Side-chain replacements in a minibinder against cytokinin riboside 5'-monophosphate phosphoribohydrolase

The target was cytokinin riboside 5'-monophosphate phosphoribohydrolase from Betaproteobacteria.

Target sequence: MNKNIAVFCGSRFGNVPEWKDWAYDLGQGIAQRGWGLVFGGGSRGLMGQVSDGVFQNQGRVTGVIPENLLSEKPNKELLSELHFVKTMGERKQLMGQLSDAFVIIPGGVGTFDELFDVWATAQIGSHQKSIILANWSGYYDPLIQFLQHSLDNGFIMDSHFEKIQIVTNVEDIFSKLQTS

Starting binder sequence: SEERQARAALYKILMAAGGGEVDPDDPEDVRELREELEDDYRKLDPGERAELREWYREFVREYIRKLGEESPEARRQAEVFERALEELLARSAQ

Backbone model:
Amino acid sequence: MNKNIAVFCGSRFGNVPEWKDWAYDLGQGIAQRGWGLVFGGGSRGLMGQVSDGVFQNQGRVTGVIPENLLSEKPNKELLSELHFVKTMGERKQLMGQLSDAFVIIPGGVGTFDELFDVWATAQIGSHQKSIILANWSGYYDPLIQFLQHSLDNGFIMDSHFEKIQIVTNVEDIFSKLQTS
Amino acid sequence: SEERQARAALYKILMAAGGGEVDPDDPEDVRELREELEDDYRKLDPGERAELREWYREFVREYIRKLGEESPEARRQAEVFERALEELLARSAQ
């Protein structure tokens, strides 16, 4: 099936050397399956590695960037895979509309914002798309522990917590994506 | 590979600039940006480098500069991107 995958992650590399290669492998795997990448949240660091994996393996990339501010339109074909939006809210909405599934790998505040946005909208029934949290090297252990704490205190329901699929390696990301 | 690597580099530059993906007050972040741009550029053959230089002059510089008109913070970020790209592309033009 032809799928479009949004990947949310940091614009830096983080401190675990393997993450750079794993991010590249994720992008490569997306391209090798004939799937597309929805390019969002940035293109430096780990996101740059994901996009490199897609680009170098002839994969399809769609980008969502701030408003088109160019005074003239260069070659339309060159920029045809870029969508220009005016607000962060429009960016999140369009990325969601363009994507069949969401993969979260290590990142910072912007990555957390995007995770909670797609999770909250799934929680209220706005979509049923897969949300995969890749807990590489235990990076998300503190977050998962806090979410469990929130569940134990009655702020998160079991049915909502289960909407996030937690995996620990690149291969299991693809195992989850292929069954969704 | 008909300019595919040049297009990849172009998209990464536009996405990074559009997202404000540099802290102009963090020297290490600025250095990392320059290294990432140089790594992407190094993957290109001479024809692809010429394509990227042409696209930079044609519209990328304008896009970055217009992003910088949105606020004083955006201007500082845009200046870092512009300087990094100008220096990178100038070295190759010699």
């Amino acid at each position: 099936m032809n799928k479009n995958i949004a990947v949310f992650c940091g614009s830096r590399f983080g401190n675990v050397p393997e993450w750079k290669d794993w991010a590249y492998d994720l992008g490569q795997g997306i391209a090798q399956r004939g799937w597309g990448l929805v390019f969002g949240g940035g293109s430096r660091g780990l996101m740059g590695q994901v996009s490199d994996g897609v680009f170098q393996n002839q994969g399809r990339v769609t980008g969502v960037i701030p408003e088109n501010l160019l005074s003239e339109k260069p070659n339309k074909e060159l920029l045809s895979e870029l969508h220009f939006v005016k607000t962060m809210g429009e960016r999140k909405q369009l990325m969601g509309q363009l994507s069949d599934a969401f993969v979260i790998i290590p990142g910072g505040v912007g990555t957390f914002d995007e995770l909670f946005d797609v999770w909250a909208t799934a929680q209220i029934g706005s979509h049923q798309k897969s949300i995969i949290l890749a807990n590489w090297s235990g990076y998300y252990d503190p977050l998962i522990q806090f979410l469990q704490h929130s569940l134990d205190n009655g702020f998160i329901m079991d049915s909502h917590f289960e909407k996030i699929q937690i995996v620990t390696n690149v291969e299991d990301i693809f195992s989850k994506l292929q069954t969704s | 590979s008909e300019e595919r690597q040049a297009r990849a580099a172009l998209y990464k530059i536009l996405m990074a600039a559009g997202g404000g993906e540099v802290d102009p007050d963090d020297p290490e972040d600025v250095r990392e940006l320059r290294e990432e741009l140089e790594d992407d550029y190094r993957k290109l053959d001479p024809g692809e480098r010429a394509e990227l230089r042409e696209w930079y002059r044609e519209f990328v510089r304008e896009y970055i500069r217009k992003l910088g008109e949105e606020s004083p913070e955006a201007r500082r970020q845009a200046e870092v991107f512009e300087r990094a790209l100008e220096e990178l592309l100038a070295r190759s033009a010699q």

All structures and effects described here were predicted by computation, and none was tested in the laboratory.

1. The first mutant, Glu2Asp+Lys43Arg, was a poorer predicted binder than the reference, meaning the best design so far, which here was the starting one. Binder Glu2, in the loop at the start of the chain, had made no lasting contact, while Lys43, in helix 2, had formed a salt bridge with target Asp52. Both replacements preserved charge, yet the mutant could not be placed reliably on the target. Because they came together, neither could be blamed alone.

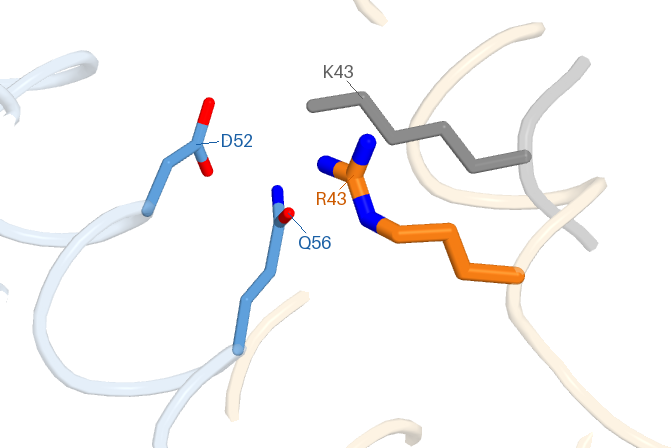
Lys43Arg is shown with target Asp52 and Gln56, with the old side chain in gray, the new one in orange and the target's residues in blue. Throughout, dashed lines are the polar contacts of just the one model drawn; only those that persist from model to model count as bonds in the text.

2. With Arg42Ala, predicted binding was reduced. Arg42, in binder helix 2, had no regular partner on the target, but without it no dependable binding mode emerged. The contacts did not explain this, and the reference stayed as it was.

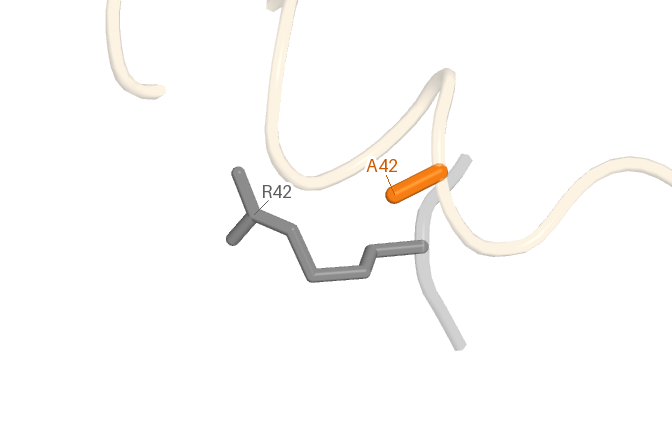
Arg42Ala is shown with no target residue near enough to be drawn.

3. Ala8Arg+Gly18Ala was a much better predicted binder. Both positions lay in binder helix 1. Ala8 had only rested against target Phe55. Arginine kept that contact and reached further along the same target helix, packing against and hydrogen bonding to Ser51 and forming a salt bridge with Asp52. Its long hydrocarbon stem and charged tip seemed well suited to an aromatic ring with polar and acidic neighbors. Gly18 had just grazed target Pro66, whereas alanine, which also favors helices more than glycine does, lay against target Leu69. The binder shifted, and its Tyr11 traded a hydrogen bond to the backbone of target Leu78 for one to that of Gly41. The gain could not be divided between the two replacements, and both were carried forward in the new reference.

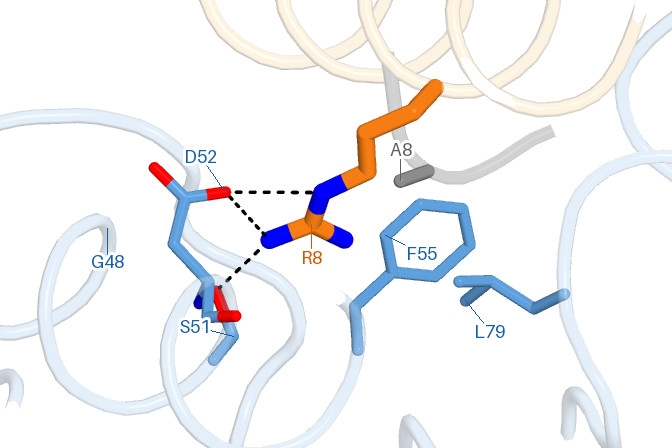
Ala8Arg is shown with target Gly48, Ser51, Asp52, Phe55 and Leu79.

4. Glu32Gln reduced predicted binding. From binder helix 2, Glu32 had formed a salt bridge with Arg12 and leaned on Phe13, both in a target loop. Glutamine, similar in size but neutral, kept only the Phe13 contact, which suggested that the charge mattered. The binder also moved, and its Arg8 let go of target Ser51.

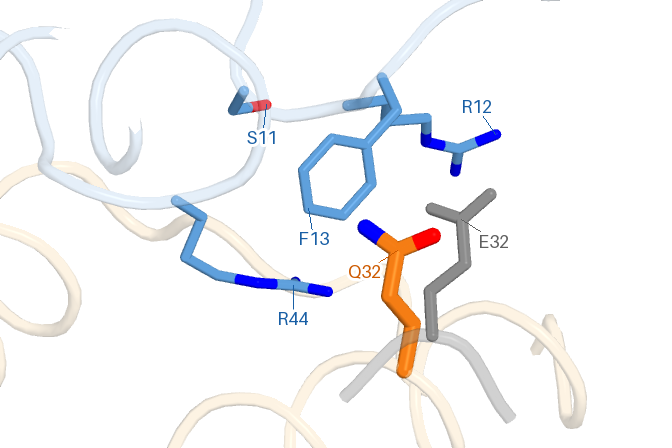
Glu32Gln is shown with target Ser11, Arg12, Phe13 and Arg44.

5. Predicted binding was greatly reduced by Glu28Ala. Neither side chain at this helix 2 position touched the target consistently. Nevertheless the binder repositioned, its Arg4 lost target Phe55, and its Arg8 lost the hydrogen bond to Ser51. Direct contacts offered no cause, although the negative charge might have helped at a distance, near target Arg12.

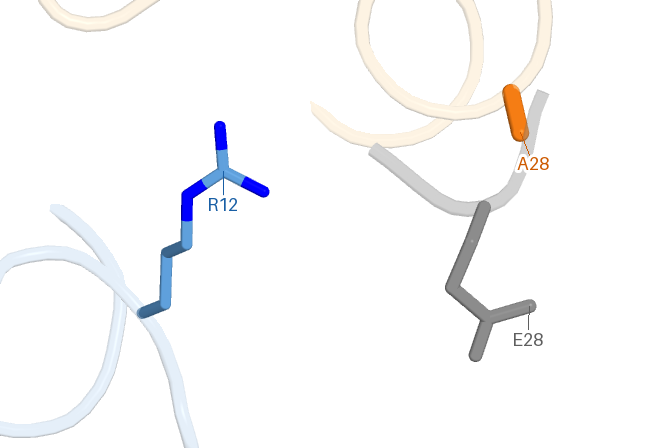
Glu28Ala is shown with target Arg12.

6. Arg4Leu made a much poorer predicted binder. In the reference, Arg4, early in binder helix 1, lay against target Phe55 and hydrogen bonded both to its backbone and to Gln58. Leucine, shorter and with no polar group in its side chain, merely touched Gln58. As the binder shifted, the hydrogen bonds from its Gln5 to target Gln56 and from its Arg8 to Ser51 also disappeared. This end of the helix apparently needed a polar anchor.

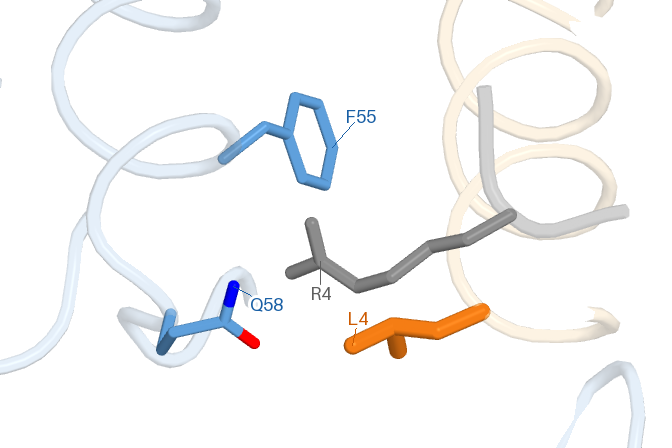
Arg4Leu is shown with target Phe55 and Gln58.

7. For Glu32Gln+Lys43Arg, predicted binding was reduced. Binder Gln32 again kept target Phe13 but lacked the salt bridge to Arg12. Binder Lys43 by now only skimmed target Gln56, and the arginine replacing it formed a salt bridge with Asp52. Even so, the binder moved and its Arg8 lost Ser51, as with Glu32Gln alone. The new salt bridge evidently did not make up for these losses.

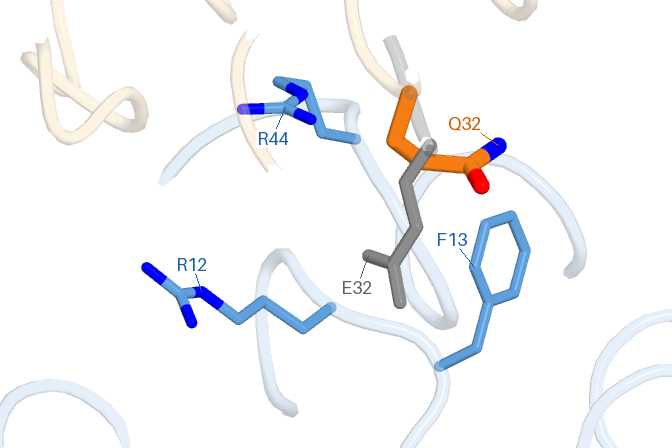
Glu32Gln is shown with target Arg12, Phe13 and Arg44.

8. Lys12Gln sharply reduced predicted binding. Lys12, in binder helix 1, had linked two parts of the target, packing on Ser43 in a loop, with a backbone hydrogen bond to it, and forming a salt bridge with Asp52 in a helix. The glutamine mutant had no well-defined position on the target. Since glutamine offers the same backbone, the missing charge and reach were the likely cause.

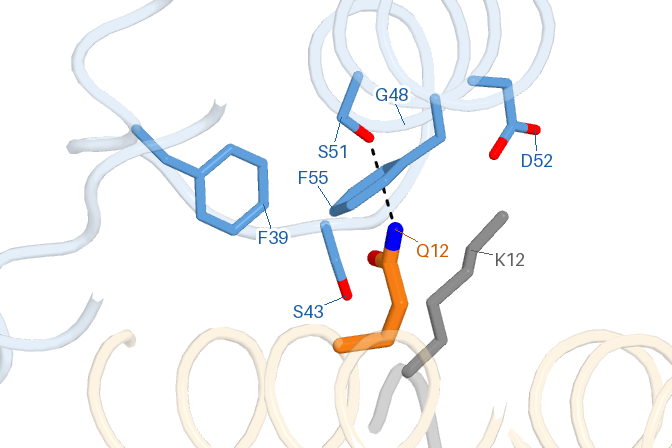
Lys12Gln is shown with target Phe39, Ser43, Gly48, Ser51, Asp52 and Phe55.

9. Tyr11Leu was a far poorer predicted binder. Tyr11, also in binder helix 1, had nestled against the target loop residues Leu78 and Leu79 while hydrogen bonding to the backbone of Gly41. With leucine, the arrangement of the complex became uncertain. Leucine is hydrophobic, but it lacks the broad ring and the hydroxyl that probably let tyrosine satisfy both kinds of neighbor.

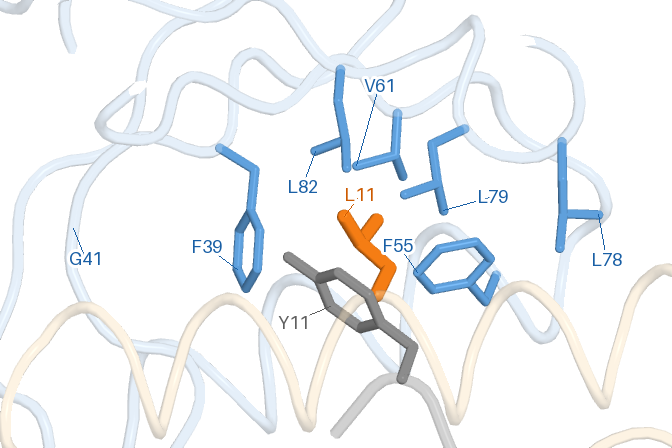
Tyr11Leu is shown with target Phe39, Gly41, Phe55, Leu78 and Leu79.

10. Glu36Tyr brought a large reduction in predicted binding. Glu36, in binder helix 2, had packed against target Phe13 and Arg44, formed a salt bridge with Arg44 and hydrogen bonded to the backbone of Gly45. Tyrosine did none of this and touched Ser43 instead. The binder was displaced, and its Arg4 lost target Phe55 and the hydrogen bond to Gln58. A bulky neutral ring seemed a poor substitute for a carboxylate that could engage both an arginine and the loop's backbone.

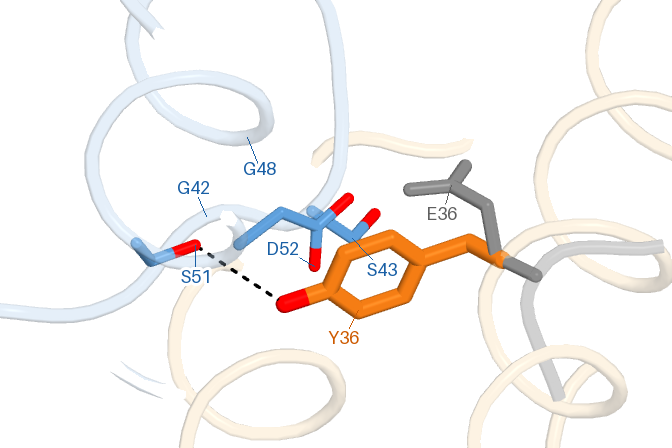
Glu36Tyr is shown with target Gly42, Ser43, Gly48, Ser51 and Asp52, the old binder being laid onto the new pose.

11. With Val22Asp, predicted binding was greatly reduced. Val22, in the binder loop between helices 1 and 2, had only brushed target Arg44. An acid might have paired with that arginine, but no convincing complex was obtained. So faint a contact explained little. Possibly the loop, already rich in acids, needed a nonpolar residue here to keep its shape.

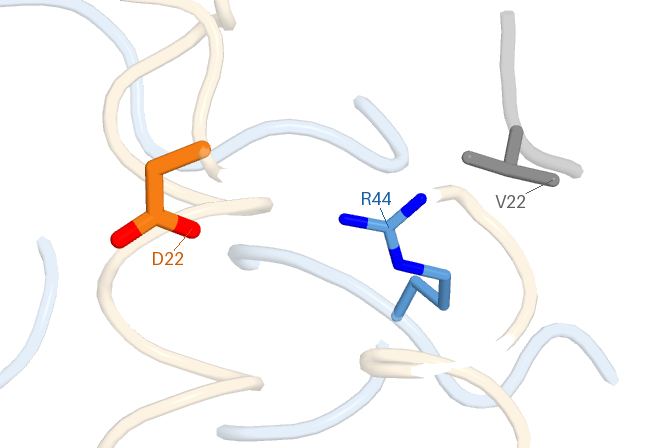
Val22Asp is shown with target Arg44, the mutant being laid onto the earlier design's pose.

12. Arg8Met gave a much poorer predicted binder. Methionine still packed against target Ser51 and Phe55, but it could form neither the hydrogen bond to Ser51 nor the salt bridge with Asp52. The binder shifted, and its Tyr11 and Met15 lost their respective bond and packing with target Gly41. Together with the earlier alanine, this suggested that covering Phe55 was not enough, and that arginine's charged tip helped hold helix 1 in place.

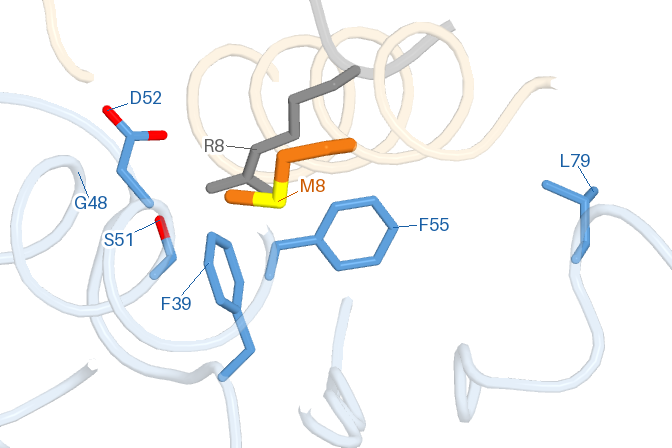
Arg8Met is shown with target Phe39, Gly48, Ser51, Asp52, Phe55 and Leu79.

13. Predicted binding was heavily reduced in Leu33Trp. Leu33, in binder helix 2, had lain against target Arg44, among the binder acids that paired with that residue. Tryptophan can stack on arginine, but this mutant found no clear seat on the target. The site may have depended on leucine's particular shape, which a large, flat ring could not reproduce.

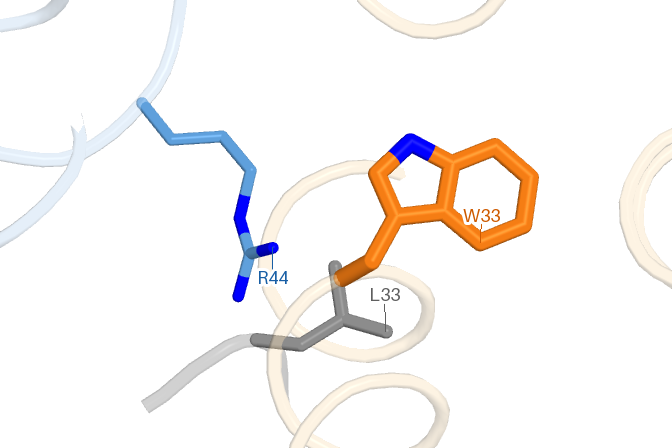
Leu33Trp is shown with target Arg44.

14. Lys43Arg, on its own, improved predicted binding. Lysine at this helix 2 position had made only glancing contact with target Gln56, and arginine lightly touched both Gln56 and Tyr24. It formed no salt bridge with Asp52 this time, and binder Ala16 lost a backbone hydrogen bond to target Ser43, so the contacts did not account for the gain. The result did suggest that Glu32Gln had been the liability in mutant 7. Arg43 was carried forward, and this mutant became the reference.

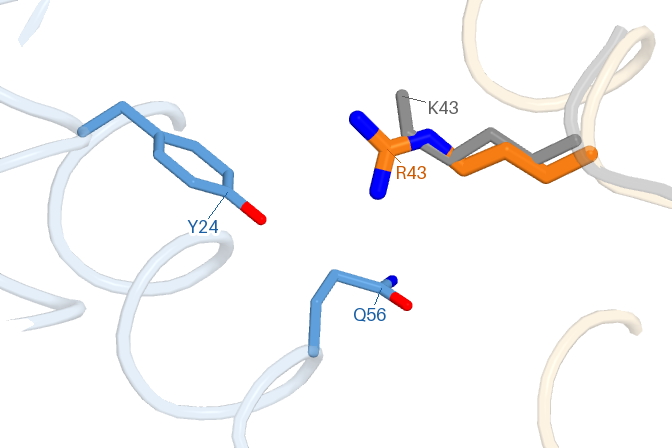
Lys43Arg is shown with target Tyr24 and Gln56.

15. Val22Leu left predicted binding essentially unchanged. Like valine, leucine in this binder loop scarcely reached target Arg44. Binder Ala16 regained its hydrogen bond to target Ser43 and binder Glu32 gained one to the backbone of Phe13, while binder Glu21 lost its hold on Arg44. Set beside the aspartate mutant, this fitted a preference for nonpolar side chains with some freedom in size. The reference kept valine.

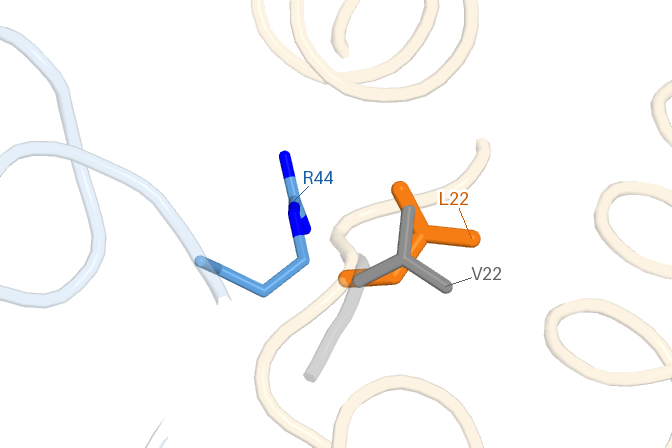
Val22Leu is shown with target Arg44.

16. Leu33Met was a far poorer predicted binder. Methionine packed against target Arg44 as leucine had, yet the binder slid, its Arg4 leaving target Phe55 and its Arg8 leaving Ser51. The local contact did not explain the loss. With tryptophan also disfavored, leucine's compact, branched shape may have mattered more than hydrophobicity alone.

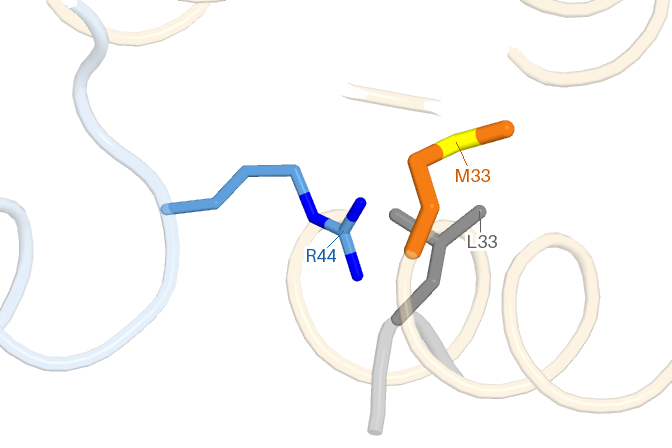
Leu33Met is shown with target Arg44.

The best design overall was mutant 14, which carried Ala8Arg+Gly18Ala+Lys43Arg. It was a much better predicted binder than the starting design, and its interface was modelled with confidence.

Final binder sequence: SEERQARRALYKILMAAAGGEVDPDDPEDVRELREELEDDYRRLDPGERAELREWYREFVREYIRKLGEESPEARRQAEVFERALEELLARSAQ

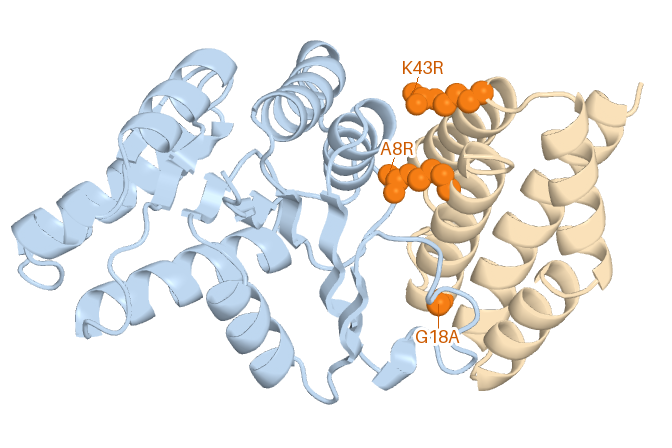
The whole final complex is shown with the target in pale blue, the binder in pale orange and the side chains that differ from the start as orange spheres.

The predictions favored a binder that held two regions of this target. On helix 1, they favored long, positively charged side chains: Arg4 for target Phe55 and Gln58, Arg8 for Ser51, Asp52 and Phe55, and Lys12 for Ser43 and Asp52. Binder Tyr11 supplied a ring for target Leu78 and Leu79 and a hydrogen bond to Gly41, while binder Met15 and Ala18 added nonpolar packing around target Leu69.

On helix 2, the predictions favored acids facing the target's arginine-bearing loops, with Glu32 at Arg12 and Glu36 at Arg44. Binder Asp29 reached both arginines, though it was never varied. Leucine was preferred at binder position 33, valine or leucine at 22, and arginine at 43 in the improved design. The changes to avoid were neutralizing the charged anchors, swapping Tyr11 for leucine, reshaping Leu33 and placing an acid at 22. Trimming binder Glu28 or Arg42 to alanine also reduced predicted binding, although neither had a lasting contact with the target.